# Nanobody substitutions against a DUF995 domain-containing protein

Target, a DUF995 domain-containing protein from Alphaproteobacteria: MRFHFKSFAMLTMLVGSFTACCSAVNALEINAKNTAGILTAITDKKLINDKGYIILKSDGKIEGMSDGKSVTGDWSEKDGFYCRSMAVGDGRVDIDCQIILNTDDGLIFHRHKGAGRKVGPYKAQ

Starting nanobody (VHH): DVQLVESGGGLVQAGGSLRLSCAASGFTFSDADMYWGRQAPGKGREWVSGIRRGGDKTAYASSVKGRFTISRDNAKNTLYLQMNNLKPEDTALYYCVKADGYSPNLNPHIEFFDYWGQGTQVTVSS

Predicted complex (target, then binder):
């Protein structure tokens, strides 16, 4: 009886430790402030928002999910910009080059080389 | 410089009507599919309606179909949304979106596009 309660408490601590481990992977700490450095830090990491996630893969591909629709695409770093095109479900999103801002609330994508809208935040994992 | 300026919002009683306009500049309007989106208080952005660049195809979210009509005047570079039989659930900031891609069924994920207007507020009182 007392051993099983202590074993359950140990299991609860392990579940708590597992929860803490899951919480520890909530957000990747990113020190880089320019787009090129940010891209290096987030390549192959999950970028998560309230709609789903994207991954900028090291092979130059994009994969993800947004509002239950698959995201695929291509990305590159060009002249200090994050450039990408995507297919979202059966639709397409034209190539656009962007600045990535590293803020306290997460990553902000500043579209059209900084002349467009800001989108985000995304948390990297 | 792409600019999208919405107008025509306001306060209206349930069952009423409003017509929204979006004045577009800085691009060839007749070459772009156009969309209306909305954002209700405390909620995410949602797609409302879309129209093909030639005006020959339209699409609507199920919540507005039969009540809202999207149209465009390519000679005036203007997008419209006629909203009839308005409900309190239609209360939102309404914004127009220039396509930055292609959607066969005019139901894109507009959050991935670069060009949105600032929006016009629609408030439907019960």
């Amino acid at each position: 009886m007392r051993f099983h309660f202590k074993s359950f408490a140990m299991l609860t601590m392990l579940v708590g430790s597992f929860t803490a481990c899951c919480s520890a992977v909530n957000a990747l700490e990113i020190n880089a402030k320019n787009t090129a450095g940010i891209l290096t830090a987030i390549t192959d990491k999950k970028l998560i928002n309230d709609k789903g996630y994207i991954i900028l893969k090291s092979d130059g591909k994009i994969e993800g999910m947004s509002d239950g629709k698959s995201v695929t695409g291509d990305w590159s770093e060009k002249d200090g910009f994050y450039c990408r095109s995507m297919a979202v479900g059966d639709g397409r999103v034209d190539i656009d080059c962007q600045i990535i801002l590293n803020t306290d609330d997460g990553l902000i994508f500043h579209r059209h080389k900084g002349a467009g809208r800001k989108v985000g935040p995304y948390k990297a994992q | 410089d792409v600019q999208l300026v919405e107008s025509g919002g306001g306060l209206v009683q349930a069952g009423g009507s409003l017509r929204l306009s979006c004045a577009a500049s800085g691009f060839t309007f007749s070459d772009a599919d156009m969309y209306w989106g909305r954002q209700a208080p405390g909620k995410g952005r949602e797609w409302v309606s879309g129209i093909r660049r030639g005006g020959d195809k339209t699409a609507y979210a199920s919540s507005v179909k039969g009540r809202f009509t999207i149209s465009r005047d390519n000679a005036k570079n203007t997008l419209y949304l006629q909203m009839n039989n308005l409900k309190p659930e239609d209360t939102a900031l309404y914004y127009c979106v220039k396509a930055d891609g292609y959607s066969p069924n005019l139901n894109p994920h507009i959050e991935f596009f670069d060009y949105w207007g600032q929006g016009t507020q629609v408030t439907v009182s019960s």

The site centred on target residues 84–96 and 111–117, a mix of strands and loops. The binder met it mainly through CDR3, using backbone hydrogen bonds and side-chain packing. Numbering is sequential along each chain and follows no antibody scheme.

All structures and outcomes here were predicted by a structural model, and none was verified by experiment. Each variant was built on and compared with the reference, the best design up to that point.

## 1. Tyr102Gln

Grafting Tyr102Gln onto the starting design loosened its predicted grip on the target. Binder Tyr102 had formed a backbone-to-backbone hydrogen bond with target Arg92, and the variant could not be placed reliably. Glutamine can make the same bond, so that contact alone did not explain the loss. The starting design remained the reference.

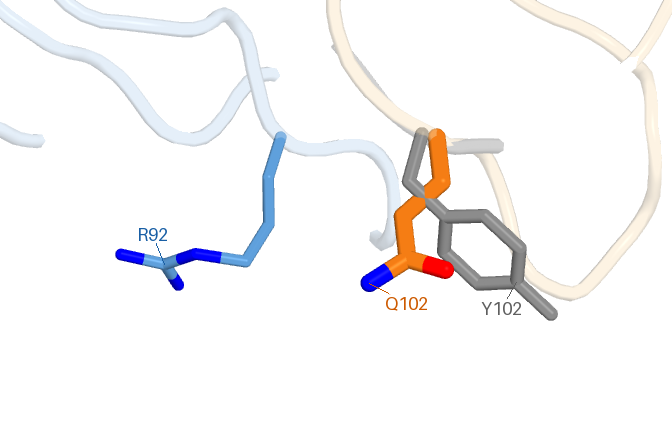
Tyr102Gln beside target Arg92, with the old side chain in gray, the new one in orange and the target residue in blue. Dashes in these pictures mark polar contacts in a single prediction; the discussion ignores those that don't recur across predictions.

## 2. Ser103His

Against the target, Ser103His made for a far worse predicted binder. Binder Ser103 had only grazed target Gly91. No dependable pose emerged with histidine, so crowding by the larger ring was only a possibility. Serine was kept.

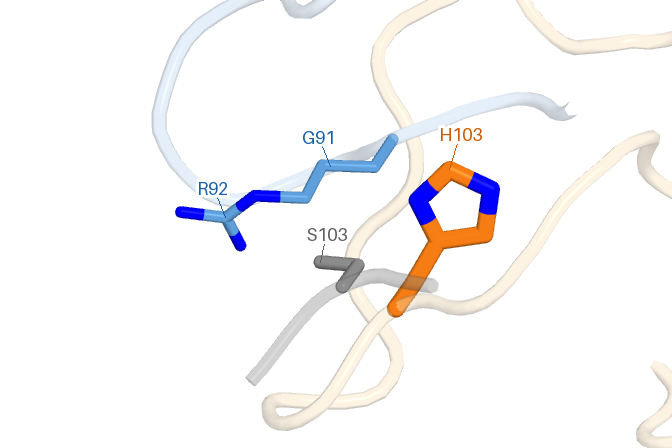
Ser103His with target Gly91 and Arg92.

## 3. Phe112Met/Asp114Gln

The Phe112Met/Asp114Gln variant showed greatly reduced predicted binding. Binder Phe112 had rested against target Ser66, Met86, Val88 and Val93, while binder Asp114 formed a salt bridge with target Arg111, close to the like-charged target Asp96. The variant gave up both a ring and a charge, and its placement was uncertain. Neither substitution could be singled out, and both were dropped.

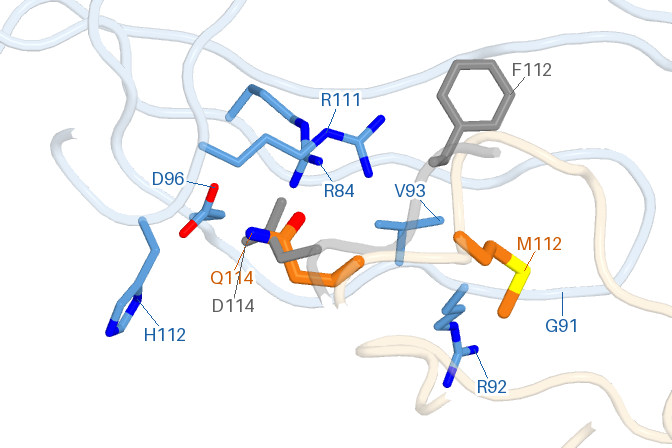
Phe112Met/Asp114Gln laid onto the earlier design's pose, with target residues including Val93, Asp96 and Arg111.

## 4. Gly101Tyr

Gly101Tyr was evaluated next, and the result was a far looser predicted binder than the reference. Binder Gly101 had lightly brushed target Arg92, Val93 and Asp94. The variant had no trustworthy pose, perhaps because this close approach needed glycine's small size or backbone freedom. Glycine stayed.

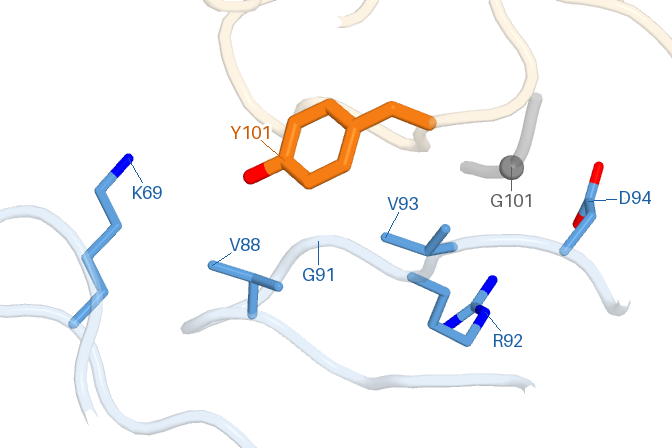
Gly101Tyr among target residues including Arg92, Val93 and Asp94.

## 5. Asn105His

Introducing Asn105His into the reference greatly improved its predicted grip. Histidine kept the hydrogen bond that asparagine had made to target Asp90, but the pose shifted. Binder Asp100 gained a salt bridge with target Arg111 and contact with target Val93, and its side chain took over from its backbone in bonding to the backbone of target Asp94.

Binder Arg45 also moved clear of the like-charged target Arg117, while binder Phe112 lost contact with target Met86. The benefit plausibly came from this reseating, since position 105 kept the same partner. This variant became the reference.

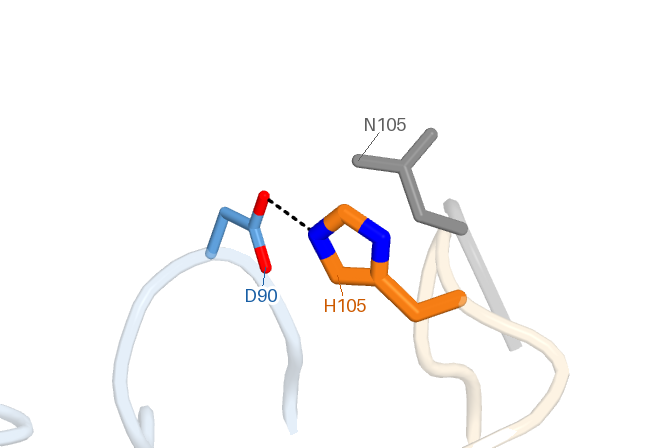
Asn105His with target Asp90.

## 6. Tyr102Asp/His105Glu

Tyr102Asp/His105Glu made for a far worse binder in the model. Binder Asp102 preserved the backbone bond with target Arg92, and binder Glu105 traded the hydrogen bond to target Asp90 for a salt bridge with target Lys69. Binder His109 gained contact with that lysine, but binder Asp100 and Tyr115 lost their packing against target Val93 and Gly116, respectively.

Added negative charge near target Asp90 may have outweighed the new salt bridge, though the two substitutions were not separated. Neither was kept.

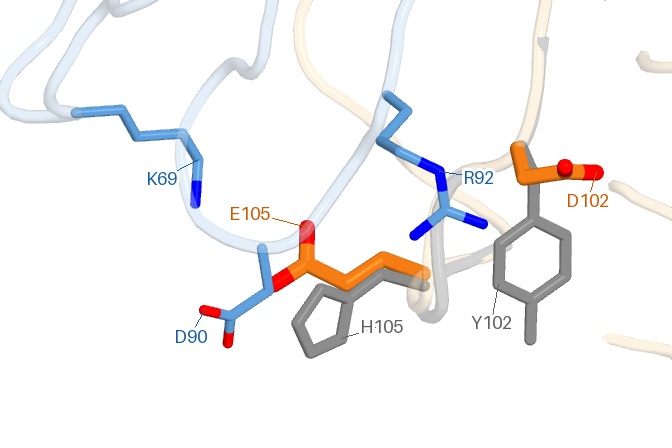
Tyr102Asp/His105Glu with target Lys69, Asp90 and Arg92.

## 7. Asp100Glu/Ile110Lys

The Asp100Glu/Ile110Lys variant showed sharply reduced computed binding. Binder Asp100 had engaged target Val93, Asp94 and Arg111, and binder Ile110 had a backbone hydrogen bond to target Arg117. Glutamate may have been too long, or lysine repelled by that arginine, but no reliable pose was available to judge either idea. The reference stood.

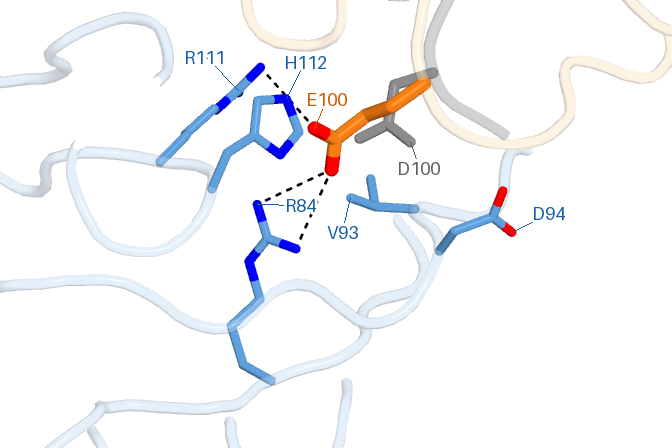
Asp100Glu with target residues including Val93, Asp94 and Arg111.

## 8. Asp100Gly/Ser103Thr

With Asp100Gly/Ser103Thr, the nanobody was predicted to bind far more loosely than the reference. Binder Gly100 made a backbone-to-backbone bond with target Asp94, but had no side chain to pair with target Arg111 or lie against target Val93. Binder Thr103, like serine, only skimmed target Gly91. This pointed to the missing aspartate without proving it responsible. Both substitutions were discarded.

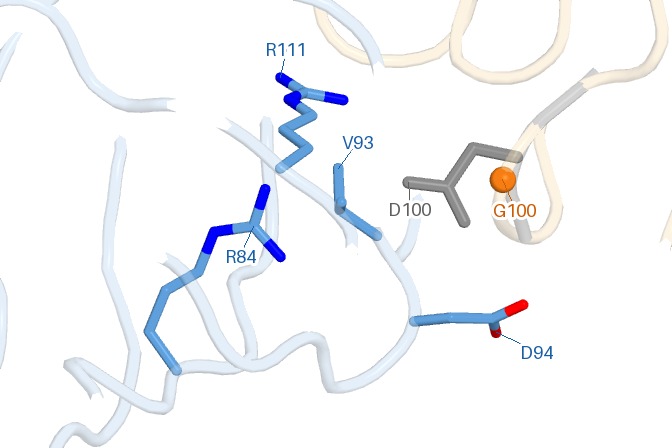
Asp100Gly with target Arg84, Val93, Asp94 and Arg111.

## 9. Phe112Glu

Grafting Phe112Glu onto the reference greatly loosened its modelled grip. In the reference pose, binder Phe112 lay against target Val88, Gly91, Arg92 and Val93. The variant could not be positioned with confidence; a carboxylate was probably costly to shield from water beside the valines. It was set aside.

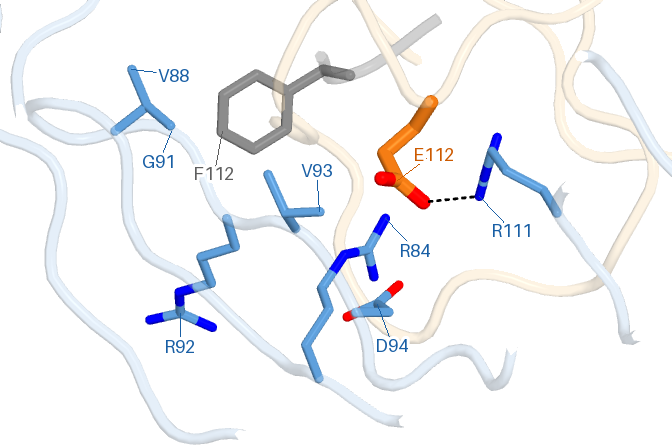
Phe112Glu with target residues including Val88, Gly91, Arg92 and Val93.

## 10. Tyr115Lys

Against the target, Tyr115Lys made for a much worse predicted binder. Binder Tyr115 had leaned on target His112 and Gly116, and the variant's placement was unresolved. Lysine likely offered a poorer packing surface than the flat ring, while bringing positive charge toward target Arg111 and Arg117. Tyrosine was retained.

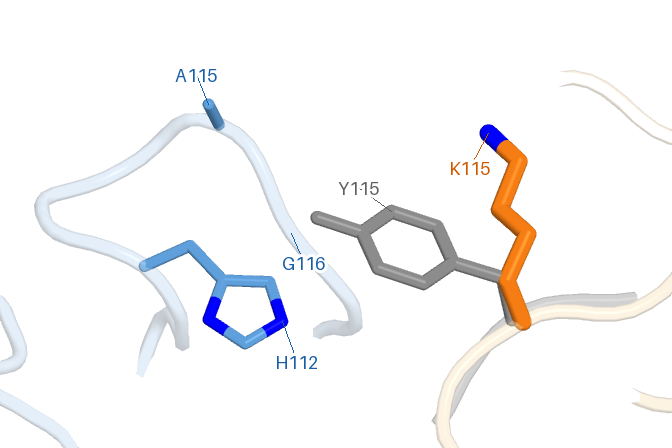
Tyr115Lys with target His112, Ala115 and Gly116.

## 11. Tyr102Trp/Tyr115Thr

The Tyr102Trp/Tyr115Thr variant showed much weaker predicted binding. Binder Tyr102 had supplied the backbone bond to target Arg92, and binder Tyr115 the packing against target His112 and Gly116. No credible pose was found. A need for the ring at 115 would fit Tyr115Lys too, although tryptophan's bulk could have contributed. The reference was unchanged.

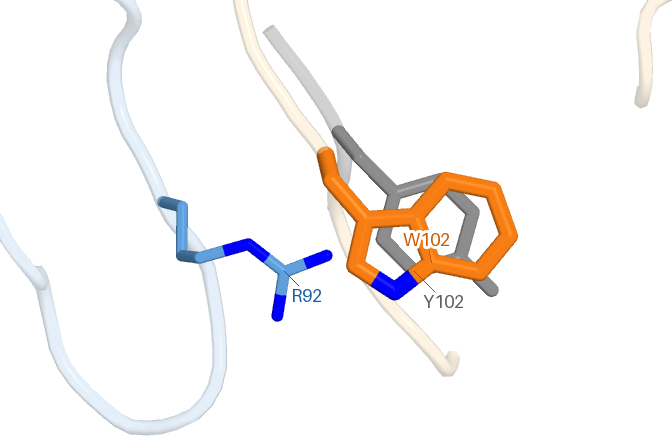
Tyr102Trp with target Arg92.

## 12. Phe113Tyr

Evaluation of Phe113Tyr gave a tighter predicted binder than the reference. Tyrosine kept phenylalanine's backbone hydrogen bond to target Arg117, and binder Ile110 gained packing against target Lys51. The added hydroxyl had no identified partner, so the benefit may have been indirect. Phe113Tyr joined Asn105His in the reference.

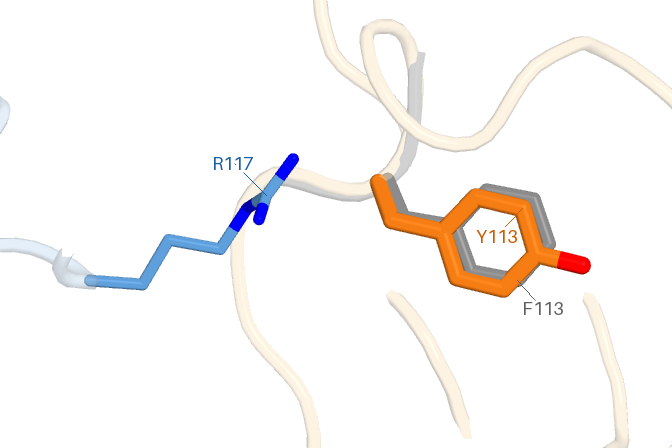
Phe113Tyr with target Arg117.

## 13. Ser103Glu/Pro104Asn

Adding Ser103Glu/Pro104Asn to the reference greatly weakened its predicted grip. Binder Ser103 had scarcely reached target Gly91, while binder Pro104 sat against target Asp90. The variant yielded no dependable pose. Glutamate might have been repelled by that aspartate, or losing proline might have slackened the loop. Neither substitution was carried forward.

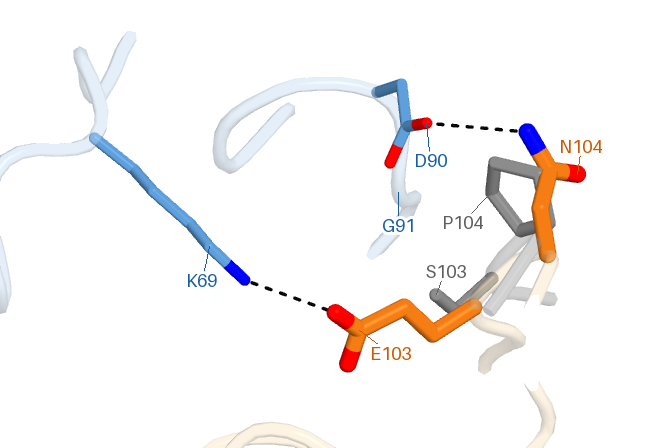
Ser103Glu/Pro104Asn with target Lys69, Asp90 and Gly91.

## 14. Asp100Asn

Asp100Asn made for a far worse computed binder. Asparagine is nearly aspartate's size and should have eased repulsion from target Asp94, but it cannot form the salt bridge with target Arg111. Although the variant's pose was uncertain, this lone substitution suggested that the charge mattered. Aspartate stayed.

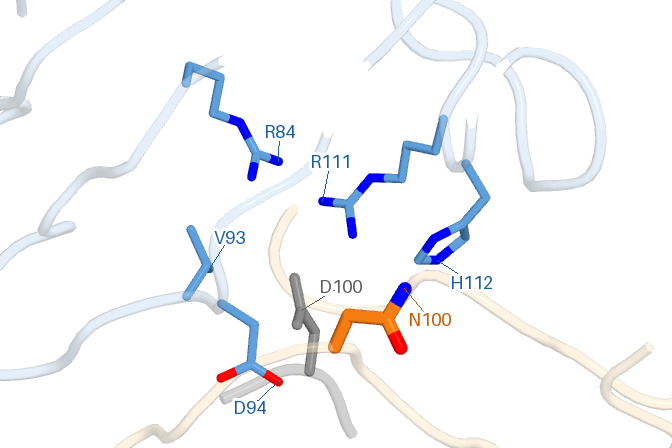
Asp100Asn laid onto the earlier design's pose, with target residues including Val93, Asp94 and Arg111.

## 15. Ile110Asp/Phe112Gln

The Ile110Asp/Phe112Gln variant showed improved predicted binding. Binder Asp110 kept isoleucine's packing against target Lys51 and its backbone bond to target Arg117, and added a salt bridge with that arginine. Binder Gln112 retained only target Gly91 among the ring's packing partners, but hydrogen-bonded to the backbone of target Arg92. An amide can donate to a backbone carbonyl whereas a carboxylate cannot, which may explain the contrast with Phe112Glu.

Binder His109 switched its hydrogen bond from target Ser66 to the backbone of target Val88, binder Glu111 bonded to that serine, and binder Tyr113 gained a backbone bond to target Arg111. Binder His105 lost its bond to target Asp90, and binder Asp100 its contact with target Val93. Neither substitution could be credited alone, and both were kept.

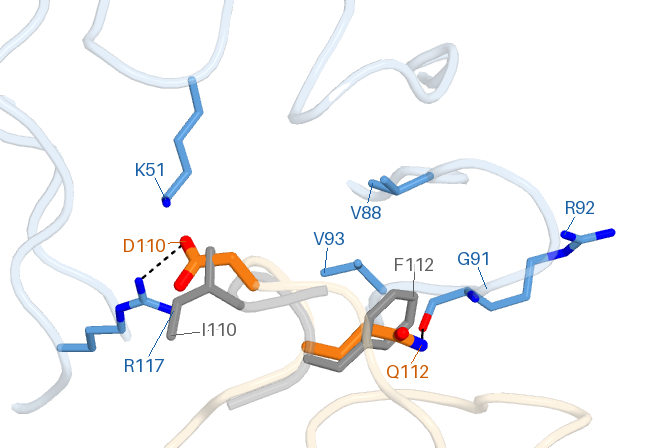
Ile110Asp/Phe112Gln with target residues including Lys51, Gly91, Arg92 and Arg117.

## Final design

The best design carried Asn105His/Ile110Asp/Phe112Gln/Phe113Tyr. Its interface was modelled with confidence, and it was predicted to bind far better than the start.

Final sequence: DVQLVESGGGLVQAGGSLRLSCAASGFTFSDADMYWGRQAPGKGREWVSGIRRGGDKTAYASSVKGRFTISRDNAKNTLYLQMNNLKPEDTALYYCVKADGYSPHLNPHDEQYDYWGQGTQVTVSS

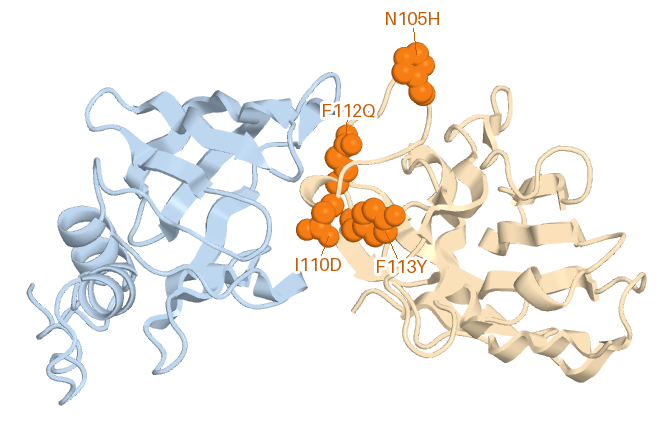
The whole final complex, with the target in pale blue, the binder in pale orange and side chains that differ from the start as orange spheres.

## What the target wants from a binder

The predictions favored a CDR3 that hydrogen-bonded along the target and placed short acidic side chains at its arginines: binder Asp100 at target Arg111, and binder Asp110 at target Arg117. Histidine at binder position 105 gave the largest gain, apparently by reseating the binder. Tyrosine suited binder positions 102, 113 and 115, while position 112 accepted phenylalanine for packing or, alongside Asp110, glutamine for hydrogen bonding. They also favored keeping the binder's compact Gly101, Ser103 and Pro104, though the proline was never changed alone.

On the binder, the predictions argued against neutralizing position 100, adding bulk at 101 or 103, and placing glutamate at 112 or lysine at 115. A new salt bridge was not enough in itself, as the variant that reached target Lys69 showed.